The target is an HPt domain-containing protein from Rhodobacterales: MNWARVQDLRREVGEDAFSEVVALFLEETESVAQTLRAPSPATPLTPGDLEDLMHFLKGAALNLGFDELARLCQTAEVDARTGTSAEIDITPILNAYDQSKSDLLAGLPRLGAVA

The starting design is an 87-residue minibinder: SSNYELAMRDIERLKELVAPYPEIARTSSIAIDAFANMAGRLATPEEAEYLLSLIDMLFDSVDRKIIALGGKGSGETRAARRERRRQ

Predicted starting complex, target first:
Amino acid sequence: MNWARVQDLRREVGEDAFSEVVALFLEETESVAQTLRAPSPATPLTPGDLEDLMHFLKGAALNLGFDELARLCQTAEVDARTGTSAEIDITPILNAYDQSKSDLLAGLPRLGAVA
Amino acid sequence: SSNYELAMRDIERLKELVAPYPEIARTSSIAIDAFANMAGRLATPEEAEYLLSLIDMLFDSVDRKIIALGGKGSGETRAARRERRRQ
Repeated sequence: MNWARVQDLRREVGEDAFSEVVALFLEETESVAQTLRAPSPATPLTPGDLEDLMHFLKGAALNLGFDELARLCQTAEVDARTGTSAEIDITPILNAYDQSKSDLLAGLPRLGAVA
Repeated sequence: SSNYELAMRDIERLKELVAPYPEIARTSSIAIDAFANMAGRLATPEEAEYLLSLIDMLFDSVDRKIIALGGKGSGETRAARRERRRQ
């Protein structure tokens, strides 16, 4: 977790908006994670779908200091865009998301209390 | 167009999108205002990309809420939004 980035986000959006932006992030990234976990067998994810999902998840990760997730999403986005997506491994991406989300939720109560 | 103009165009689209839905407009107003203030302070392409990502999250969130109420939402995919910005 890049906690310096989380503090910068809080400063950038302002105290009044910070909790709503974090909640927005958690809702939208969890929706993407669930799509990646359980894609429909009747409509599998195309390389274009994967590029879009990785781009979105990367942007969210960068904003909330999920640096490892952002790195993995950047690689996957490029691979999907350039036609090397046949072997994109989603498992490391989901693991990084789960770990970063757990770290964020555990650390948020301390963020407001730290002096 | 400048990064400010790109961000403000999407912010205005968000305001128009939520206007028919008073509860959604109310609950999104704090974020919309924060993003408009951030647009006025953009100094680098990287800062612009961070802000556009936040705007995209808000678009997806309000589209989902509007569709849940039986509305149509923006009718625009993330990919279509990115392509529009490139123009």

The target's site is helical, with hydrophobic V21, L24, F25 and F56 among acidic E12, E20, E27, E28 and D52. The binder lays helix 3 across the middle, flanked by helices 2 and 4. Every structure and outcome here reflects a computational model's view of the interface, and none was measured. Each variant is built on and compared with the reference, the best design so far.

## Variant 1: R78F/A79N

R78F/A79N, in helix 4, ranks level with the start, which remains the reference. Phenylalanine gives up a salt bridge to target D52 but lies against D52, H55 and F56, while asparagine makes fuller contact with D52. The salt bridge appears dispensable.

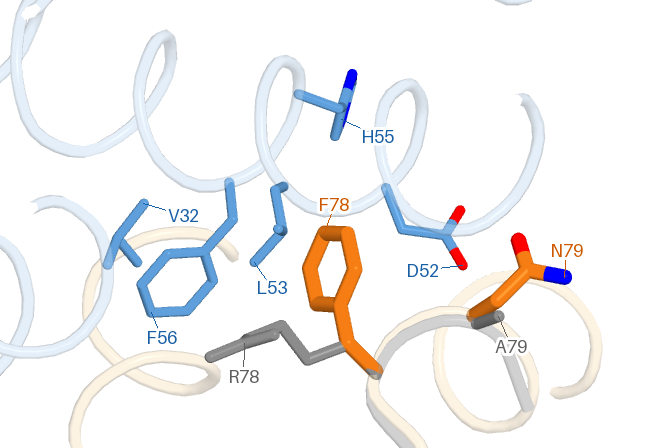
R78F/A79N near target D52, H55 and F56, with old side chains gray, new ones orange and target residues blue. Dashes in these pictures mark polar contacts in a single prediction; the text follows the consensus of the predictions, so the two can differ.

## Variant 2: M57R

With M57R, computed binding goes down sharply. The helix 3 methionine nestles among target L24, F25, E28 and F56, whereas the arginine variant cannot be placed reliably. Burying a charge in this largely hydrophobic patch is probably too costly.

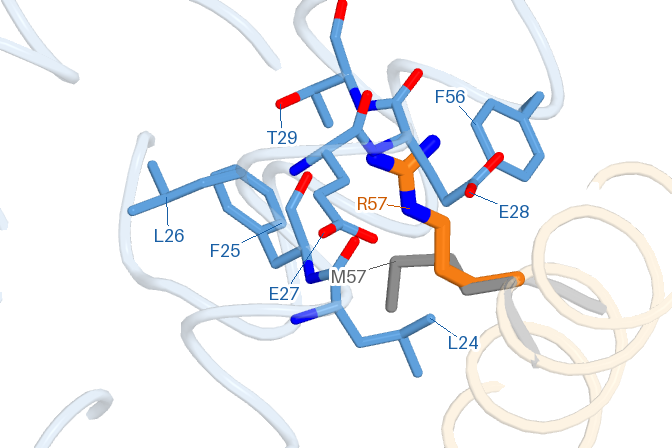
M57R laid onto the reference pose, near target L24, F25, E28 and F56.

## Variant 3: L58W

L58W, in helix 3, ranks lower. Leucine only grazes target L24, while tryptophan spreads over E20, V21 and L24. Binder I30 and F35 lose their contacts with target E20 and V21, so the ring may crowd helix 2.

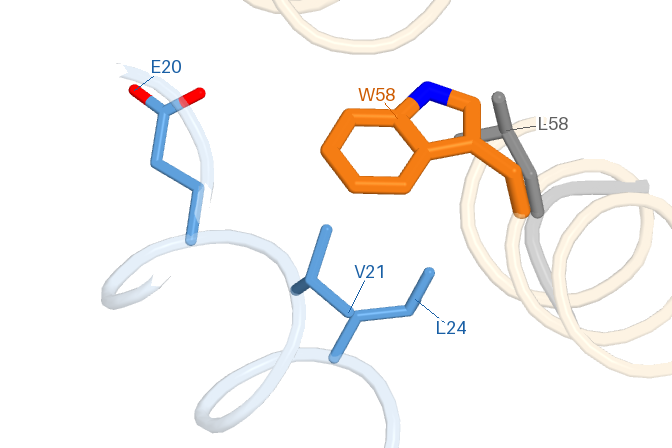
L58W beside target E20, V21 and L24.

## Variant 4: M57N/R64Y

M57N/R64Y comes out far behind in the prediction. Helix 3 loses both its hydrophobic methionine and the arginine that pairs with target E28, and no trustworthy pose emerges. Either loss could be responsible.

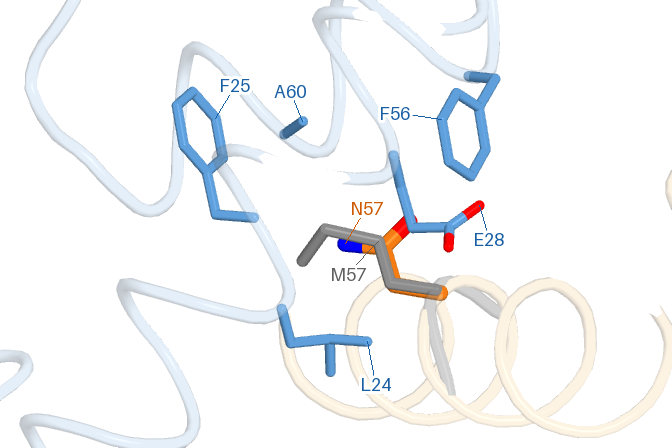
M57N superimposed on the reference pose, near target L24, F25 and F56.

## Variant 5: S61M

S61M is expected to be a weaker binder. The helix 3 serine sits against target E28, but methionine meets L24 instead. Binder Y50 and S53 lose hydrogen bonds to target N63 and G59, suggesting that the longer side chain shifts the helix.

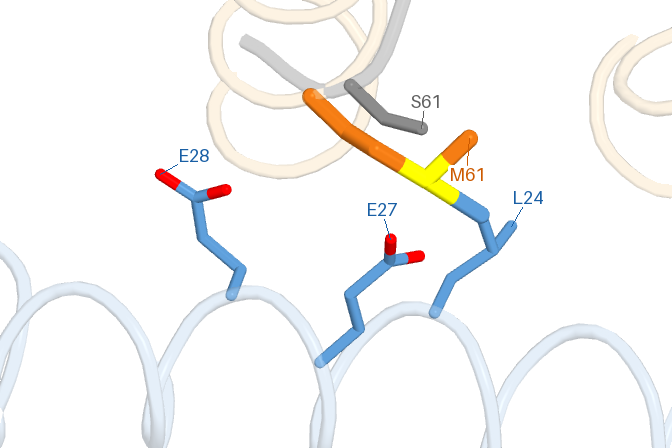
S61M with target L24, E27 and E28.

## Variant 6: M57Y/S61H

M57Y/S61H ranks far lower. Tyrosine abandons target L24 and E28 and hydrogen-bonds to the backbone of F56 and A60, while histidine bonds to E28. Binder Y50 and S53 again lose their hydrogen bonds, so the new polar contacts may come at the price of a poorly seated helix.

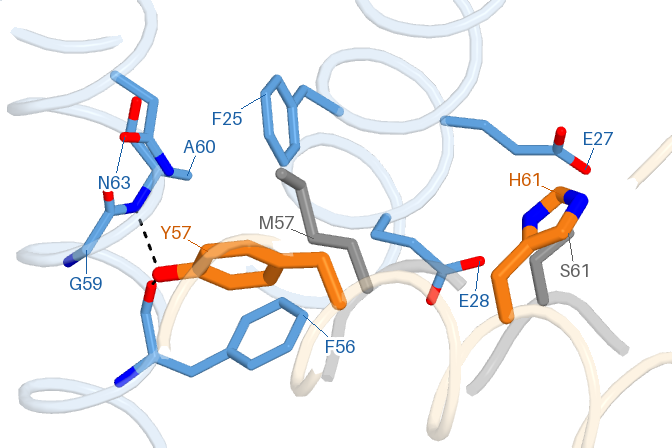
M57Y/S61H among target F25, E28, F56 and A60.

## Variant 7: M38R/L58Y

Computed binding drops steeply with M38R/L58Y. In the reference, M38 on helix 2 covers target E12 and V13, and binder L58 skims target L24. The variant's placement is too uncertain to tell whether charge at 38 or bulk at 58 does the harm.

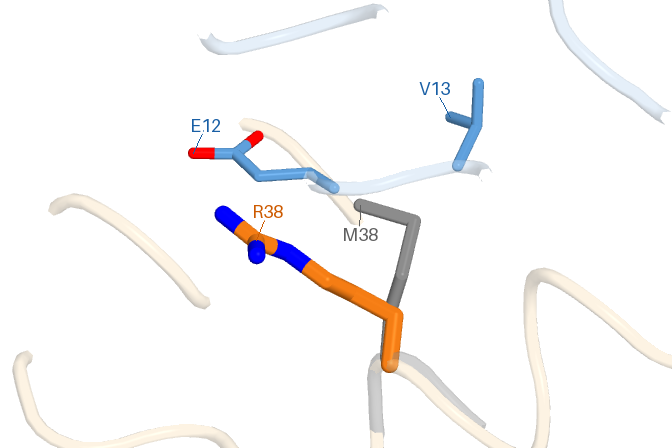
M38R overlaid on the reference pose, beside target E12 and V13.

## Variant 8: D60S

D60S comes out ahead in the prediction and becomes the reference. The helix 3 aspartate holds a negative charge close to target E28. Serine hydrogen-bonds to that glutamate and touches target F56, probably turning a repulsion into an attraction.

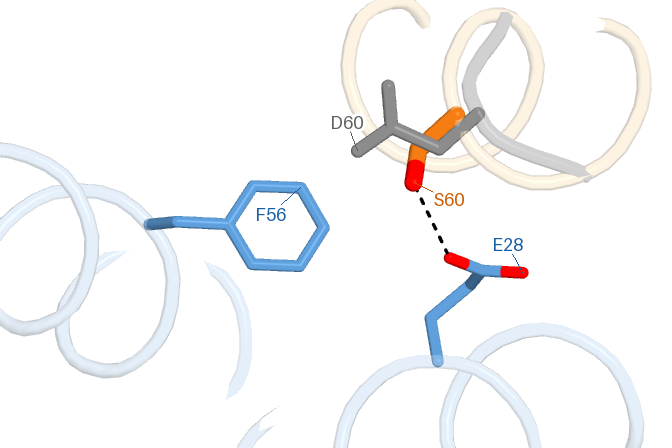
D60S with target E28 and F56.

## Variant 9: L52F/R78S

L52F/R78S ranks higher, and both substitutions carry forward. Binder position 52, in helix 3, makes no lasting target contact before or after, and serine at 78 gives up the salt bridge to target D52. Binder R64 and R82 gain hydrogen bonds to target S31 and H55, but the substituted residues' own contacts do not explain the gain.

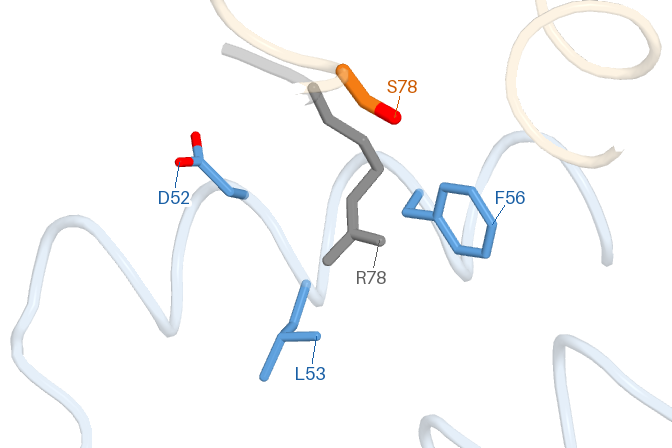
R78S near target D52, L53 and F56.

## Variant 10: Y50R

Y50R leaves computed binding about the same and is not kept. The helix 3 tyrosine rests against target R5, L62 and N63. Arginine retains the backbone hydrogen bond to N63 and adds a salt bridge to target E12, perhaps offset by repulsion from R5.

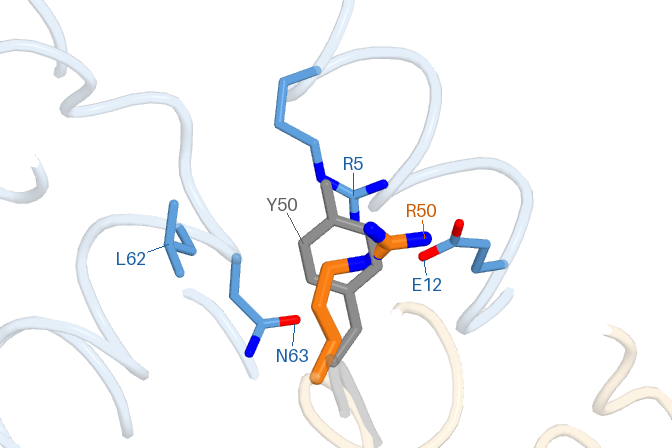
Y50R among target R5, E12, L62 and N63.

## Variant 11: Y50F/R82M

Y50F/R82M is expected to be a much weaker binder. Phenylalanine shifts toward target L9 and E12 and loses the backbone hydrogen bond to N63. On helix 4, methionine cannot replace arginine's hydrogen bond to target H55, and binder S53 also leaves target G59. The two substitutions' effects cannot be separated.

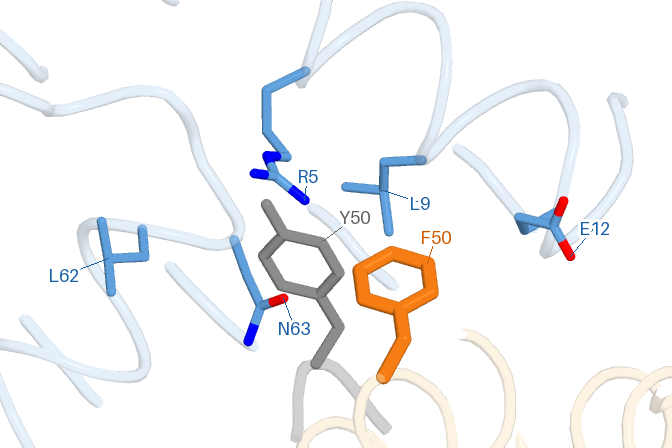
Y50F near target R5, L9, E12 and N63.

## Variant 12: Y50N

Y50N ranks alongside the reference, which stays. Asparagine lets go of target R5 and L62 but keeps the backbone hydrogen bond to N63, suggesting that the aromatic ring contributes little.

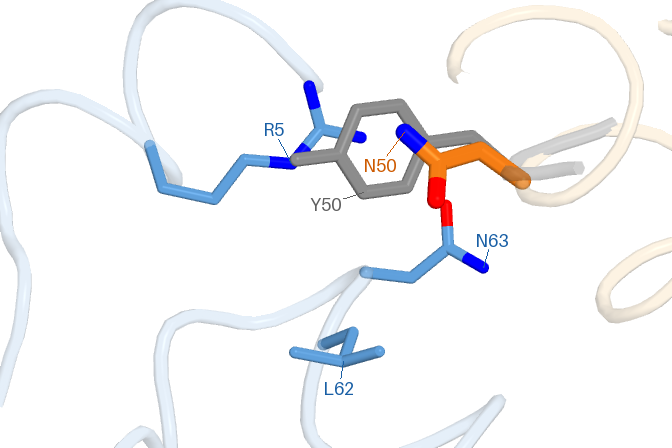
Y50N beside target R5, L62 and N63.

## Variant 13: I30H/Y50F

I30H/Y50F falls behind in the prediction. On helix 2, isoleucine touches target A17, and histidine adds contact with D16 and hydrogen bonds to E20. Phenylalanine loses target R5 but this time keeps the bond to N63. These contacts offer no clear reason for the decline.

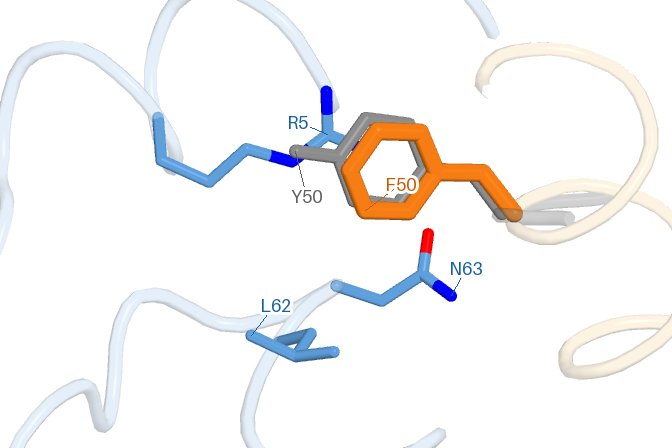
Y50F with target R5, L62 and N63.

## Variant 14: R41G/R64M

Computed binding goes down with R41G/R64M. Binder R41, on helix 2, hydrogen-bonds to the backbone of target E12, while binder R64 forms a salt bridge with target E28 and bonds to S31. Neither replacement engages the target consistently, so at least one arginine probably matters.

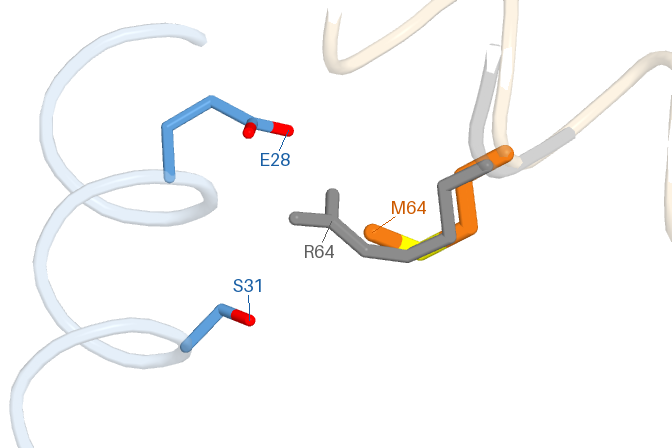
R64M near target E28 and S31.

## Variant 15: Y50H

Y50H comes out even in the prediction and is set aside. Histidine loses target L62 but retains R5 and the backbone hydrogen bond to N63, again pointing to a tolerant position.

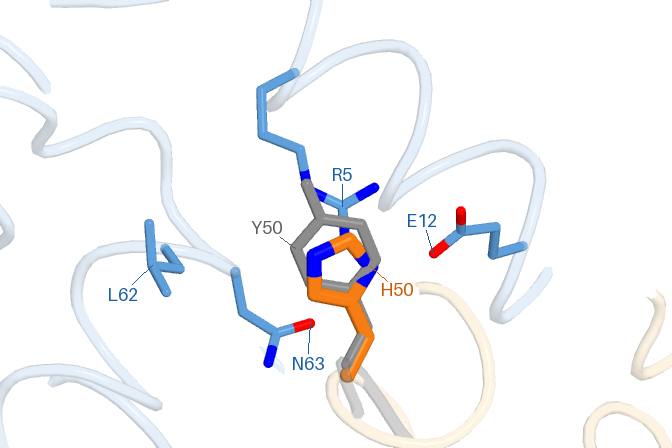
Y50H among target R5, E12, L62 and N63.

## Variant 16: I30R

I30R hardly moves the ranking, and the reference stands. Arginine exchanges contact with target A17 for contact with E20. No salt bridge appears, which may be why the opposite charge brings no benefit.

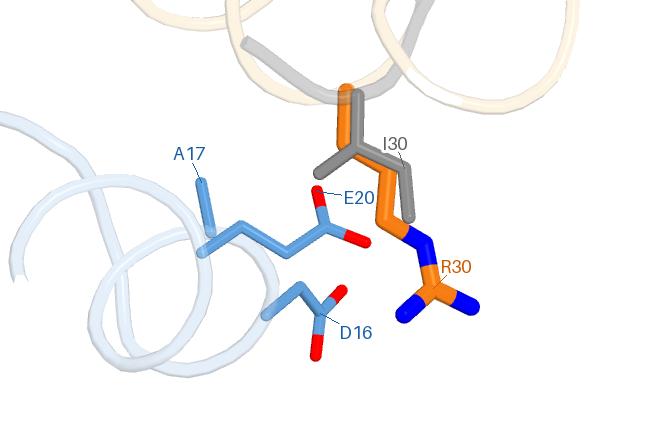
I30R beside target D16, A17 and E20.

## Variant 17: L58E/S60V

L58E/S60V ranks lower. Glutamate largely withdraws from target L24, which leucine now contacts in the reference. Valine still meets target F56 but lacks serine's hydroxyl for bonding to E28. Both changes plausibly contribute.

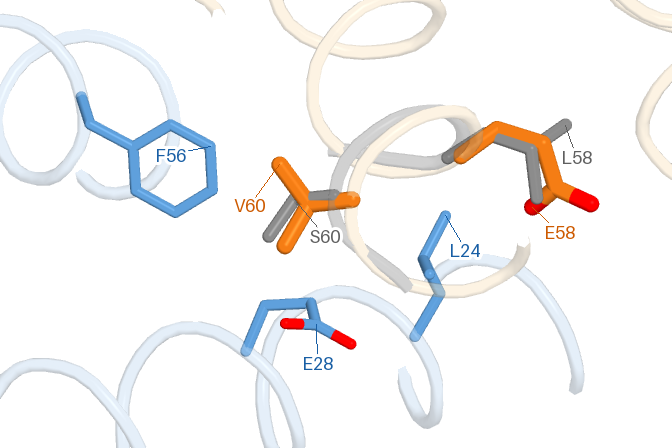
L58E/S60V with target L24, E28 and F56.

## Variant 18: A31L

With A31L, computed binding goes up, giving a new reference. The helix 2 alanine has no stable target contact, whereas leucine reaches target E20, V21 and L24. Covering this mostly hydrophobic surface apparently outweighs the contacts lost by binder A34 and F35. Binder S61 also gains a hydrogen bond to target E27.

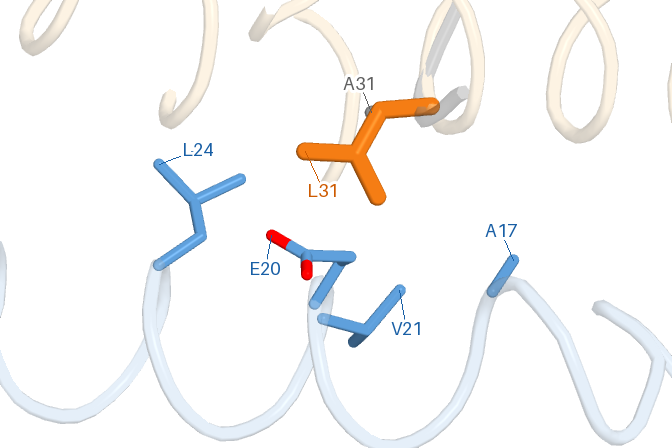
A31L near target E20, V21 and L24.

## Variant 19: L31V/S61Y

L31V/S61Y comes out behind in the prediction. The shorter valine misses target L24, and tyrosine lies over target L24, E27 and E28 without serine's hydrogen bonds. Binder A34 and F35 recover their contacts, but S53 loses its bonds to the target backbone and M57 leaves target L24. Bulk at 61 may again be disturbing helix 3.

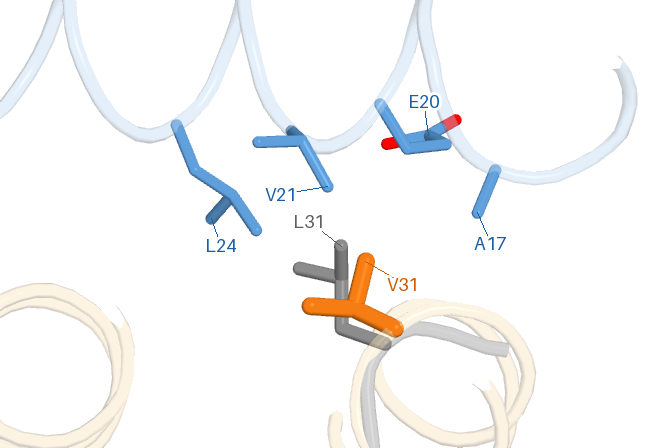
L31V beside target E20, V21 and L24.

## The final design

The best design is variant 18, which carries A31L/L52F/D60S/R78S, ranks far higher than the start and has a confidently predicted interface: SSNYELAMRDIERLKELVAPYPEIARTSSILIDAFANMAGRLATPEEAEYLFSLIDMLFSSVDRKIIALGGKGSGETSAARRERRRQ

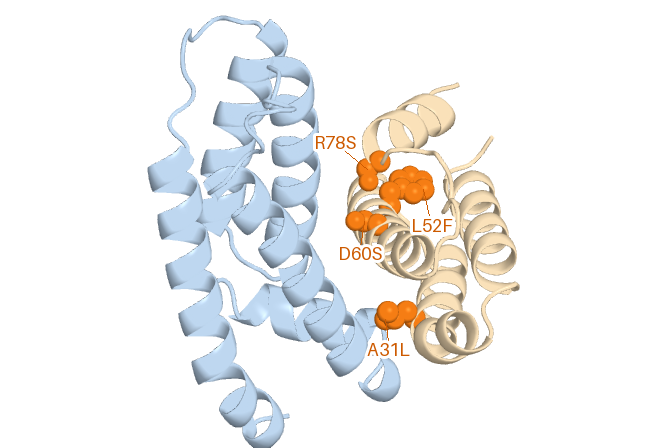
The final complex, with the target pale blue, the binder pale orange and side chains that differ from the start as orange spheres.

## What this target wants

The predictions favor a hydrophobic center of moderately sized side chains: binder M57 against target L24, F25 and F56, with leucines at 31 and 58 also meeting L24. Around it they favor serines at 60 and 61, bonding to target E28 and E27, and binder S53 seated against the backbone of target G59 and A60.

Binder M38, R41, R64 and R82 hold the rim and seem worth keeping, although each is changed only alongside another substitution. Position 50 accepts arginine, asparagine or histidine with its backbone bond to target N63 intact, and 78 does not need its salt bridge. The predictions argue against an acid at 60, polar or charged replacements at 57, aromatic bulk at 58 and large side chains at 61, even where they add contacts.